# Mutating a minibinder against the VapC45 PIN-like domain

The target is VapC45 PIN like domain-containing protein; the sequence may be one domain of it.

Target sequence: MIIGFDYWQVLSHYPDEISTLEAALFQDHETHFISAVGNSRRGSVTAEVLKIIPEFDPENVHEVVFKHARESPELKLAKCKELGITMFFDDRTDVVDLLNQNGVLAFRVPRKKRGQSDIDAERK

Starting minibinder: MSKAIELKNKVVEEAKSLGEGDAVAKGLVILIDIAENYETDDEEYDLDFLYDLYEHVKKYKEEKKKQ

Here is the predicted structure of the unmutated complex.
């Protein structure tokens, strides 16, 4: 299988659990990270993934650039289709619903209370 | 036993039936671990999450049978 993970609220908030799952899946499968980023923040998610999983291939971290955060679900779906991803982990209900409607087995990751900054995926 | 614990047990049993090497089974175990280790104060949210997870594994098993 080809499996994808979001960064924000997934690897960022469950680094031990998600890195363990990624390592286990990587034994027999292809793994990727996909995150939506603003244009001024290109490369920032890749750096964060490598802090948590130093051995991860940075070419398998995919930053999809948005102008408005509402574009994120469709951009993630398009990247999943491009990569042939058939399983994906994301905390956002709108992302998970869209992916499941389009042939990607998407699992919702449990989330705790959070502020607007989590949605924007900005350093601020 | 609460409804949340009962549903968690159902998801774990379905994951075992897929086999330890199955990618979906591995994902299910980790999502259950996350739910158990990170408190929410909302039992309705926990039940909704667990129902959704259980429905996903049932759909996956049905699709796997067609192969």
């Amino acid at each position: 299988m080809i499996i994808g993970f979001d960064y924000w609220q997934v690897l960022s908030h469950y680094p031990d659990e998600i890195s363990t799952l990624e390592a286990a899946l990587f034994q027999d499968h292809e793994t990727h990270f996909i995150s939506a980023v603003g244009n001024s923040r290109r490369g920032s998610v890749t750096a964060e993934v490598l802090k948590i999983i130093p051995e991860f291939d940075p070419e398998n971290v995919h930053e999809v650039v948005f102008k408005h955060a509402r574009e994120s679900p469709e951009l993630k779906l398009a990247k999943c289709k491009e990569l042939g991803i058939t399983m994906f982990f994301d905390d956002r209900t709108d992302v998970v619903d869209l992916l499941n409607q389009n042939g990607v087995l998407a699992f919702r990751v449990p989330r705790k209370k959070r502020g607007q900054s989590d949605i924007d995926a900005e350093r601020k | 036993m609460s409804k949340a614990i009962e549903l968690k047990n159902k998801v774990v049993e379905e994951a075992k039936s897929l086999g330890e090497g199955d990618a979906v089974a591995k994902g299910l175990v980790i999502l259950i671990d996350i739910a158990e280790n990170y408190e929410t104060d909302d039992e309705e949210y926990d039940l909704d999450f667990l129902y959704d997870l259980y429905e996903h594994v049932k759909k996956y098993k049905e699709e796997k049978k067609k192969q």

Structures and outcomes alike are computed: a structure prediction model's judgement of the interface, not a laboratory assay, decides how each mutation fares.

## Helix 2 and the loop behind it

Relative to the parent, which in this first round is the starting design, T40Y is predicted to bind about the same. Residue 40 lies in the binder loop after helix 2, where Thr40 only grazes the target's Arg111. Tyr40 lies against Pro110 and Arg111, and the binder's Val24 picks up Met87. The added ring contact seems too peripheral to shift the prediction. The parent is kept.

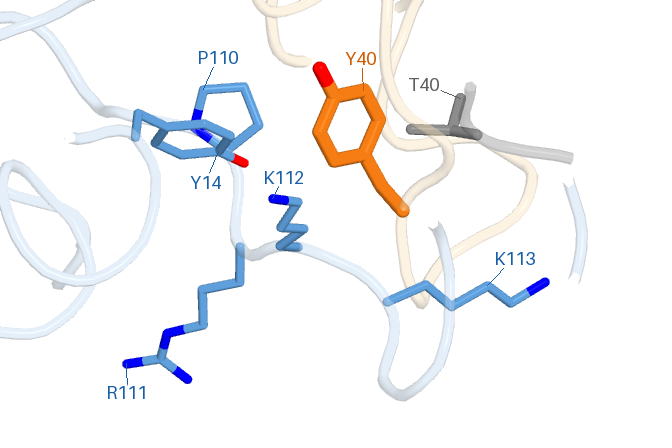
T40Y, with the old side chain in gray, the new one in orange and target residues including Pro110 and Arg111 in blue. Only one of the repeated predictions is pictured each time, with dashes for its possible hydrogen bonds; some don't hold up in repeat predictions, and the text doesn't count them.

The outcome of L31F is a large predicted loss of binding to the target. Leu31 sits in binder helix 2 and nestles among the target's Phe89, Phe107 and Val109. The model cannot place Phe31 with any confidence. Both side chains are nonpolar, so size is the likelier problem: the ring may be too bulky for this site. The parent is unchanged.

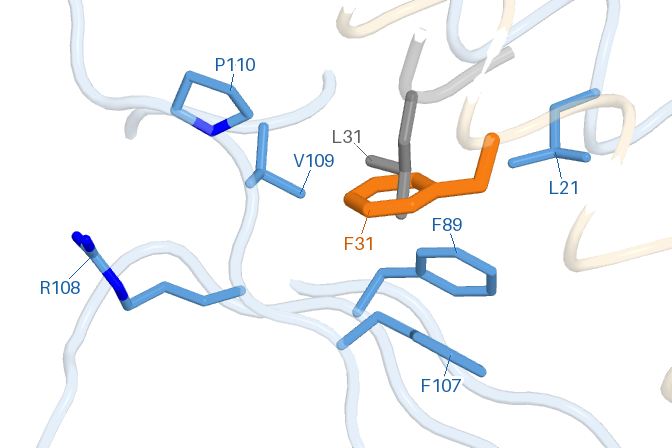
L31F beside the target's Phe89, Phe107 and Val109.

For Y38W, the predicted outcome is no real change in affinity. Tyr38, in the loop just after helix 2, touches the target's Tyr14, Glu17 and Lys112 and hydrogen-bonds to Glu17. Trp38 keeps only Lys112. Elsewhere in the binder, Val24 gains Phe107 while His56 loses Leu105. The site appears to tolerate another large aromatic residue, even with fewer contacts. The mutation is not carried forward.

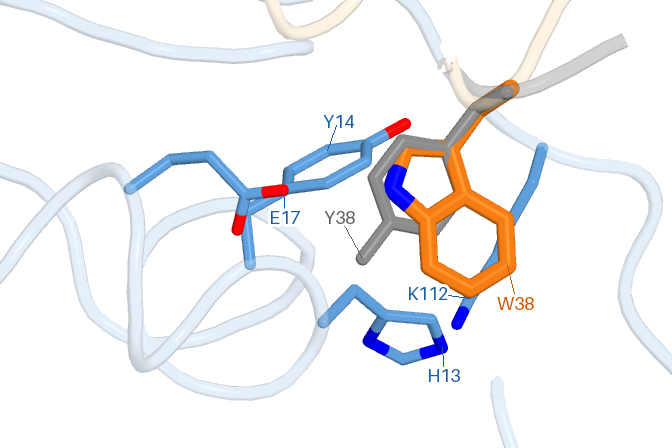
Y38W near the target's Tyr14, Glu17 and Lys112.

Relative to the parent, L31Q is predicted to bind worse. Gln31 still lies against the target's Phe89 and Phe107 and adds a hydrogen bond to the backbone of Arg108, but it gives up Val109. A polar side chain probably pays a price among such nonpolar neighbors, and the new hydrogen bond does not appear to cover it. Leu31 stays in the parent.

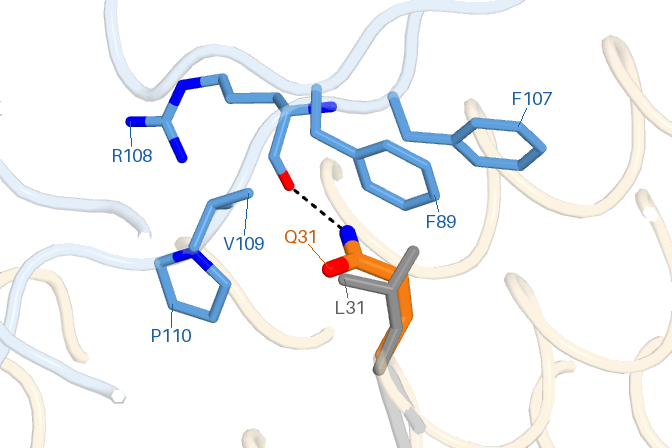
L31Q near the target's Phe89, Phe107 and Arg108.

## Paired mutations on helix 2, the loop and helix 3

The outcome of K26L together with F49Y is a large predicted loss of binding to the target. Lys26, in helix 2, rests on the target's Leu25; Phe49, in helix 3, covers Arg108 and Pro110. Neither replacement is placed confidently. The contacts do not explain the drop, since leucine could in principle suit Leu25, and the round cannot say which mutation is responsible. Both are dropped.

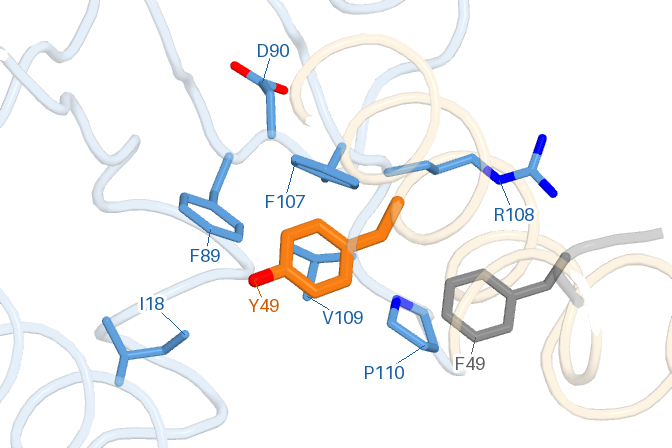
F49Y, with the variant laid onto the earlier design's pose, near the target's Arg108 and Pro110.

For K26I with Y38D, the predicted outcome is a loss of affinity. Lys26 again starts against the target's Leu25, and Tyr38 against Tyr14, Glu17 and Lys112. Neither Ile26 nor Asp38 settles into a trustworthy position. One plausible contributor is charge, because Asp38 brings a second negative group toward Glu17, but the two effects are not separated. The parent stays as it was.

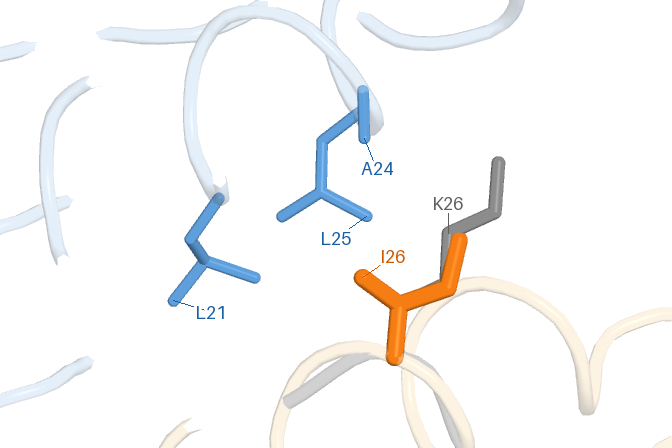
K26I near the target's Leu21, Ala24 and Leu25.

Relative to the parent, A35V plus Y45F is predicted to bind much worse. Ala35, in helix 2, has no steady contact with the target, and Tyr45, in the loop before helix 3, only skims Arg108, Val109 and Pro110. Neither new side chain is modelled reliably. Such slight contacts do not account for so large a drop, and its source stays open. Neither mutation is kept.

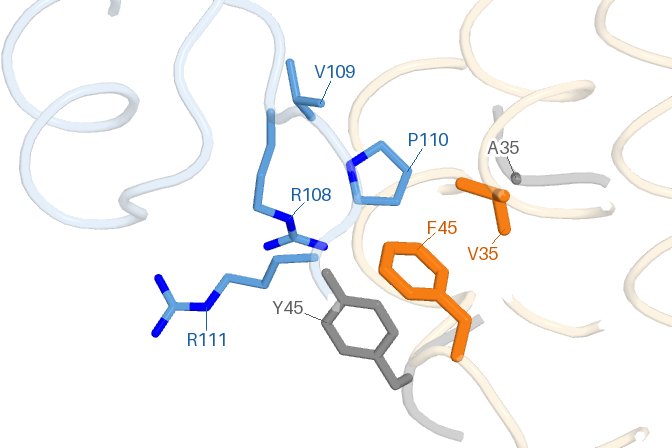
Y45F and A35V, with the variant laid onto the earlier design's pose, near the target's Arg108, Val109 and Pro110.

The outcome of I30N combined with Y38D is a large predicted loss of binding to the target. Ile30, in helix 2, lies over the target's Glu17 and Leu21, and Tyr38 reaches Glu17 from the loop. The model is unsure of both replacements. Asn30 is a poorer partner for Leu21 and Asp38 should repel Glu17, so either could contribute. The parent does not change.

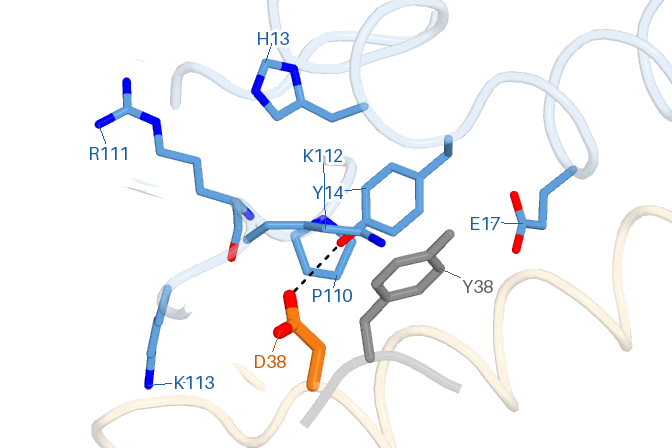
Y38D near the target's Tyr14, Glu17 and Lys112.

## The end of helix 2 and its neighbors

For N37R, the predicted outcome is no real change in affinity. Asn37, near the end of helix 2, makes no steady contact with the target. Arg37 forms a salt bridge with the target's Glu17, as opposite charges should, and the binder's Val24 gains Phe107. One more charge pair at this edge seems to add little. The parent keeps Asn37.

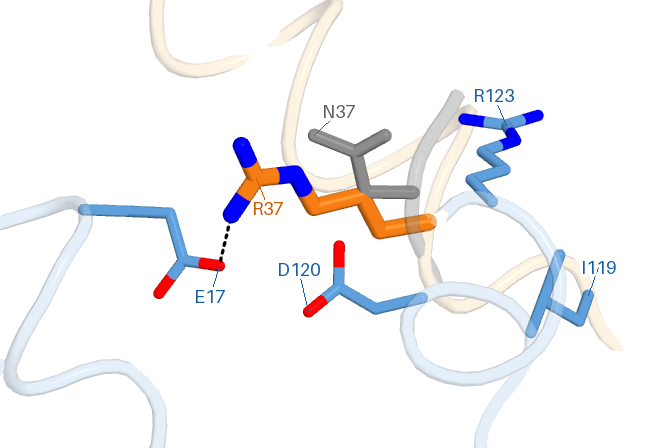
N37R near the target's Glu17, Asp120 and Arg123.

Relative to the parent, L31K is predicted to bind much worse. The leucine's contacts with the target's Phe89, Phe107 and Val109 are replaced by a lysine that the model cannot position with confidence. A positive charge is likely costly in this nonpolar setting. Leu31 remains.

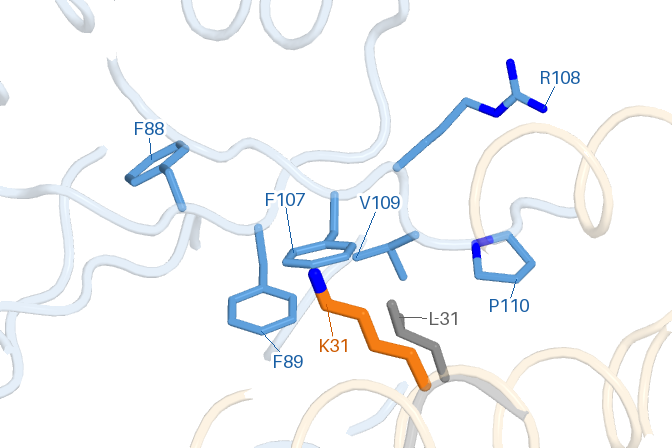
L31K, with the variant laid onto the earlier design's pose, near the target's Phe89, Phe107 and Val109.

The outcome of A23P with Y38Q is a predicted gain in binding to the target. Ala23, near the start of helix 2, touches the target's His29; Pro23 touches both Met1 and His29. Gln38 gives up the tyrosine's firm contacts and only brushes Tyr14, Arg111 and Lys112. Val24 gains Phe107, while His56 loses Leu105. Pro23 offers a little more nonpolar contact, which may help, but the pair is not separated. Both mutations enter the parent.

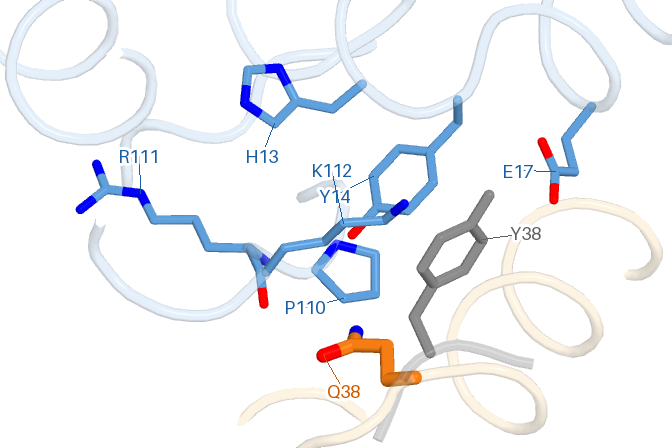
Y38Q near the target's Tyr14, Glu17 and Lys112.

For Y45H, the predicted outcome is no real change in affinity. In the new parent, Tyr45 hydrogen-bonds from its loop to the backbone of the target's Arg111. His45 has no steady contact at all. That hydrogen bond therefore seems to contribute little to the prediction. Tyr45 is retained.

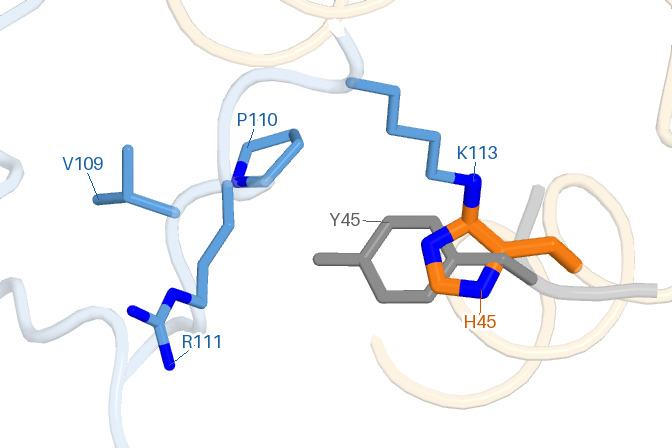
Y45H near the target's Pro110 and Arg111.

## Helix 3 and the nonpolar center

Relative to the parent, H56K is predicted to bind better. In the parent, His56 in helix 3 hydrogen-bonds to the target's Asn100 and lies against Asn100 and Phe107. Lys56 instead lies along Leu105 and Phe107 and hydrogen-bonds to the backbone of Ala106. Nearby, Tyr45 gains a hydrogen bond to Arg108 as Asp48 loses its salt bridge to the same residue. Lysine's long chain can combine nonpolar contact with a polar tip, which may be why it suits this strand. Lys56 is carried forward.

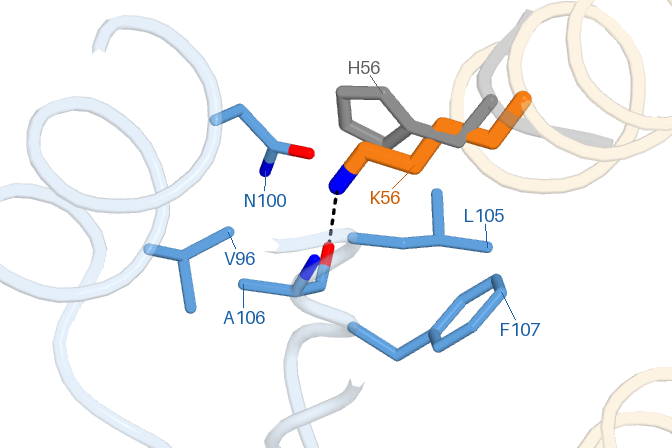
H56K near the target's Asn100, Leu105, Ala106 and Phe107.

The outcome of L31I together with L53I is a large predicted loss of binding to the target. Ile31 keeps the target's Phe89 and Val109 but loses Phe107, whereas Ile53, in helix 3, still meets Phe107. Around them, Val24 gains Leu105, and Lys56 exchanges Phe107 for Asn100. Isoleucine is as nonpolar as leucine but branches differently, so shape may matter here; the pair leaves the share of each unknown. Both leucines stay.

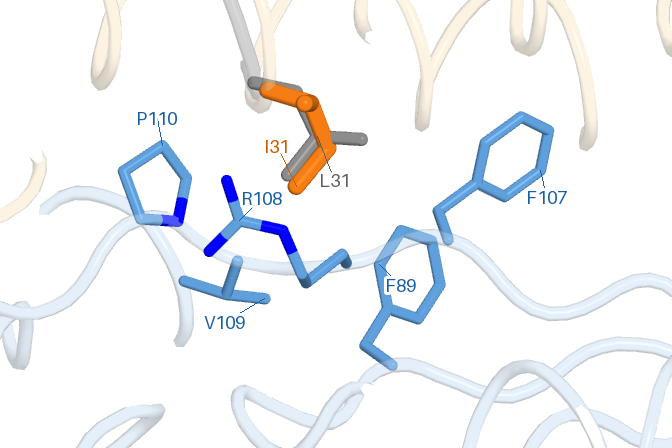
L31I near the target's Phe89, Phe107 and Val109.

For L31E with Y60I, the predicted outcome is a large loss of affinity. Leu31 has its usual nonpolar neighbors, and Tyr60, farther along helix 3, rests on the target's Leu105. Neither Glu31 nor Ile60 is placed with confidence. A negative charge among Phe89, Phe107 and Val109 is a likely cost, though Y60I may contribute. The parent is untouched.

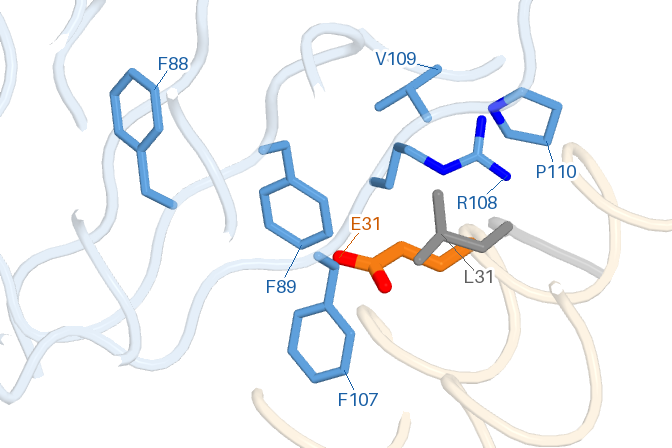
L31E, with the variant laid onto the earlier design's pose, near the target's Phe89, Phe107 and Val109.

## The loop, the helix 2 face and the strand edge

Relative to the parent, T40I is predicted to bind better. Thr40 merely grazes the target's Lys113, while Ile40 sits against Pro110. The surrounding loop shifts too: Gln38 now contacts Tyr14 and exchanges its hydrogen bond there for one to Glu17, Glu39 pairs backbone to backbone with Lys113, and Tyr45 loses its hydrogen bond to Arg108. Tyr40 also reached Pro110 without a predicted gain, in an earlier parent, so the resettled loop may matter as much as the nonpolar contact. Ile40 joins the parent.

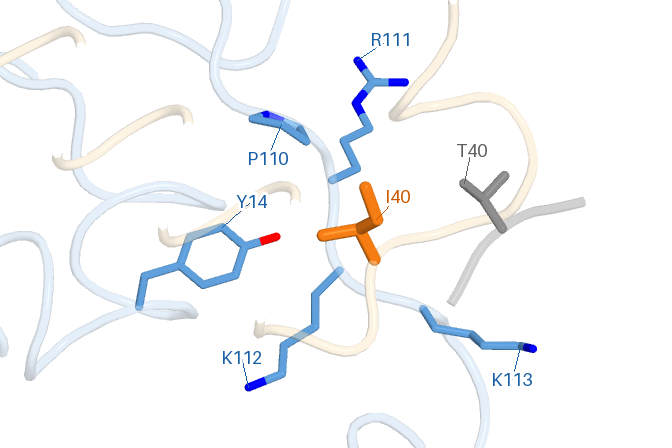
T40I, with the old binder laid onto the new pose, near the target's Pro110, Arg111 and Lys113.

The outcome of I30K plus K66A is no real predicted change in binding to the target. Lys30 still lies over the target's Glu17 and Leu21, as Ile30 does, and residue 66, near the end of helix 3, has no steady contact before or after. Asp33 is no longer crowded against the like-charged Glu17, but Ile34 loses Pro110. Lysine's long chain and positive charge plausibly fit a site with one nonpolar and one acidic neighbor. The parent keeps Ile30 and Lys66.

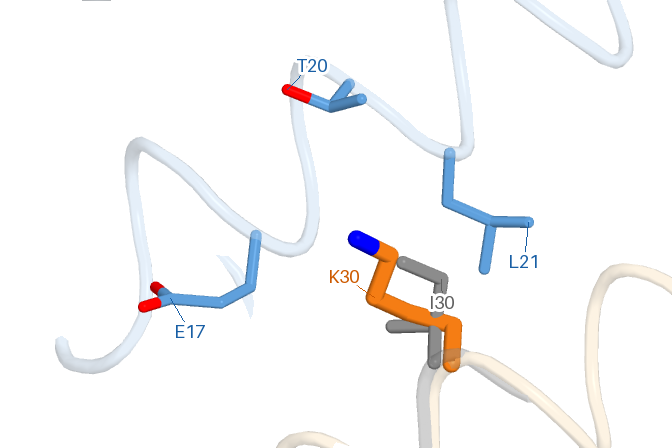
I30K near the target's Glu17 and Leu21.

For G21K with F49Y, the predicted outcome is a gain of affinity. Gly21, in the loop before helix 2, touches nothing steadily, and Lys21 only brushes the target's His29. Phe49 lies on Pro110; Tyr49 covers Arg108 and Pro110 and hydrogen-bonds to the backbone of Arg108. Ile34 loses Pro110. Tyrosine keeps the aromatic ring and adds a polar group, a likely advantage, although G21K is not tested apart from it. Both mutations are carried forward.

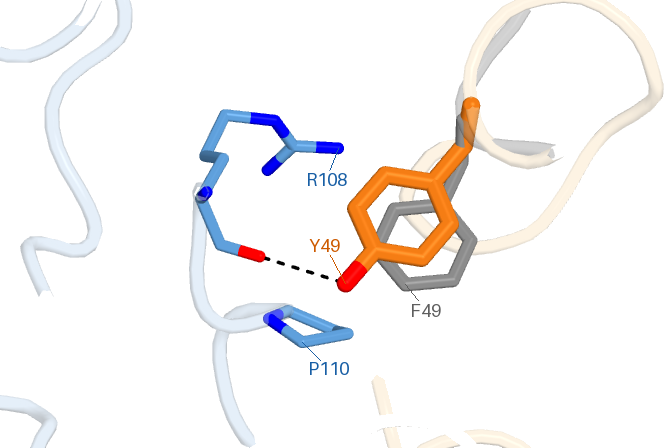
F49Y near the target's Arg108 and Pro110.

## The assembled interface

The best design overall carries G21K, A23P, Y38Q, T40I, F49Y and H56K, and is predicted to bind far better than the starting design.

Best design: MSKAIELKNKVVEEAKSLGEKDPVAKGLVILIDIAENQEIDDEEYDLDYLYDLYEKVKKYKEEKKKQ

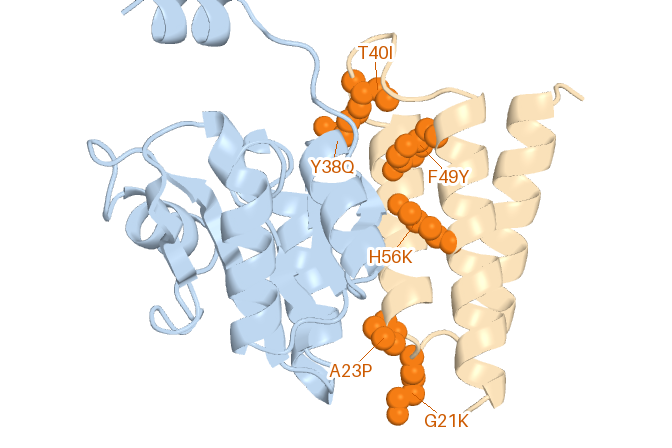
The whole complex, with the target in pale blue, the binder in pale orange and the side chains that differ from the start as orange spheres.

## What this target wants from a binder

The predictions favor a nonpolar center built on the target's Phe89, Leu105, Phe107 and Val109. Binder position 31 is its most demanding site: leucine is preferred over every replacement tried. Phenylalanine, glutamine and lysine are each predicted to weaken binding when tested alone; isoleucine and glutamate do so in pairs. Val24, Leu28, Leu53 and Tyr60 support this center, but none is tested alone, so keeping them is the cautious choice.

Along the strand from Leu105 to Arg108, the predictions favor side chains that combine nonpolar contact with a hydrogen bond to the target's backbone. Lys56 does this in a round of its own. Tyr49 does it too, but comes with a predicted gain beside G21K and a large predicted loss beside K26L, so its value may depend on its partners. Both replacements of Lys26 occur in pairs predicted to do worse, which is reason to leave it, not proof that it is essential.

Near the target's Glu17, it is wise to avoid added negative charge: Asp38 appears in two pairs with predicted losses, while tyrosine, tryptophan and glutamine all seem tolerated at 38. Position 30 appears to accept isoleucine or lysine, and asparagine is doubtful. Arg37 shows that a new salt bridge need not improve the prediction.

At the edge, a compact nonpolar residue at 40 is favored against Pro110, and proline at 23 seems acceptable near Met1 and His29, though its own share is unproven. Position 45 appears to tolerate histidine, so effort is probably better spent elsewhere. Overall, the predictions favor protecting the nonpolar center first, then seeking contacts with the strand's backbone, and only then adding charge at the rim.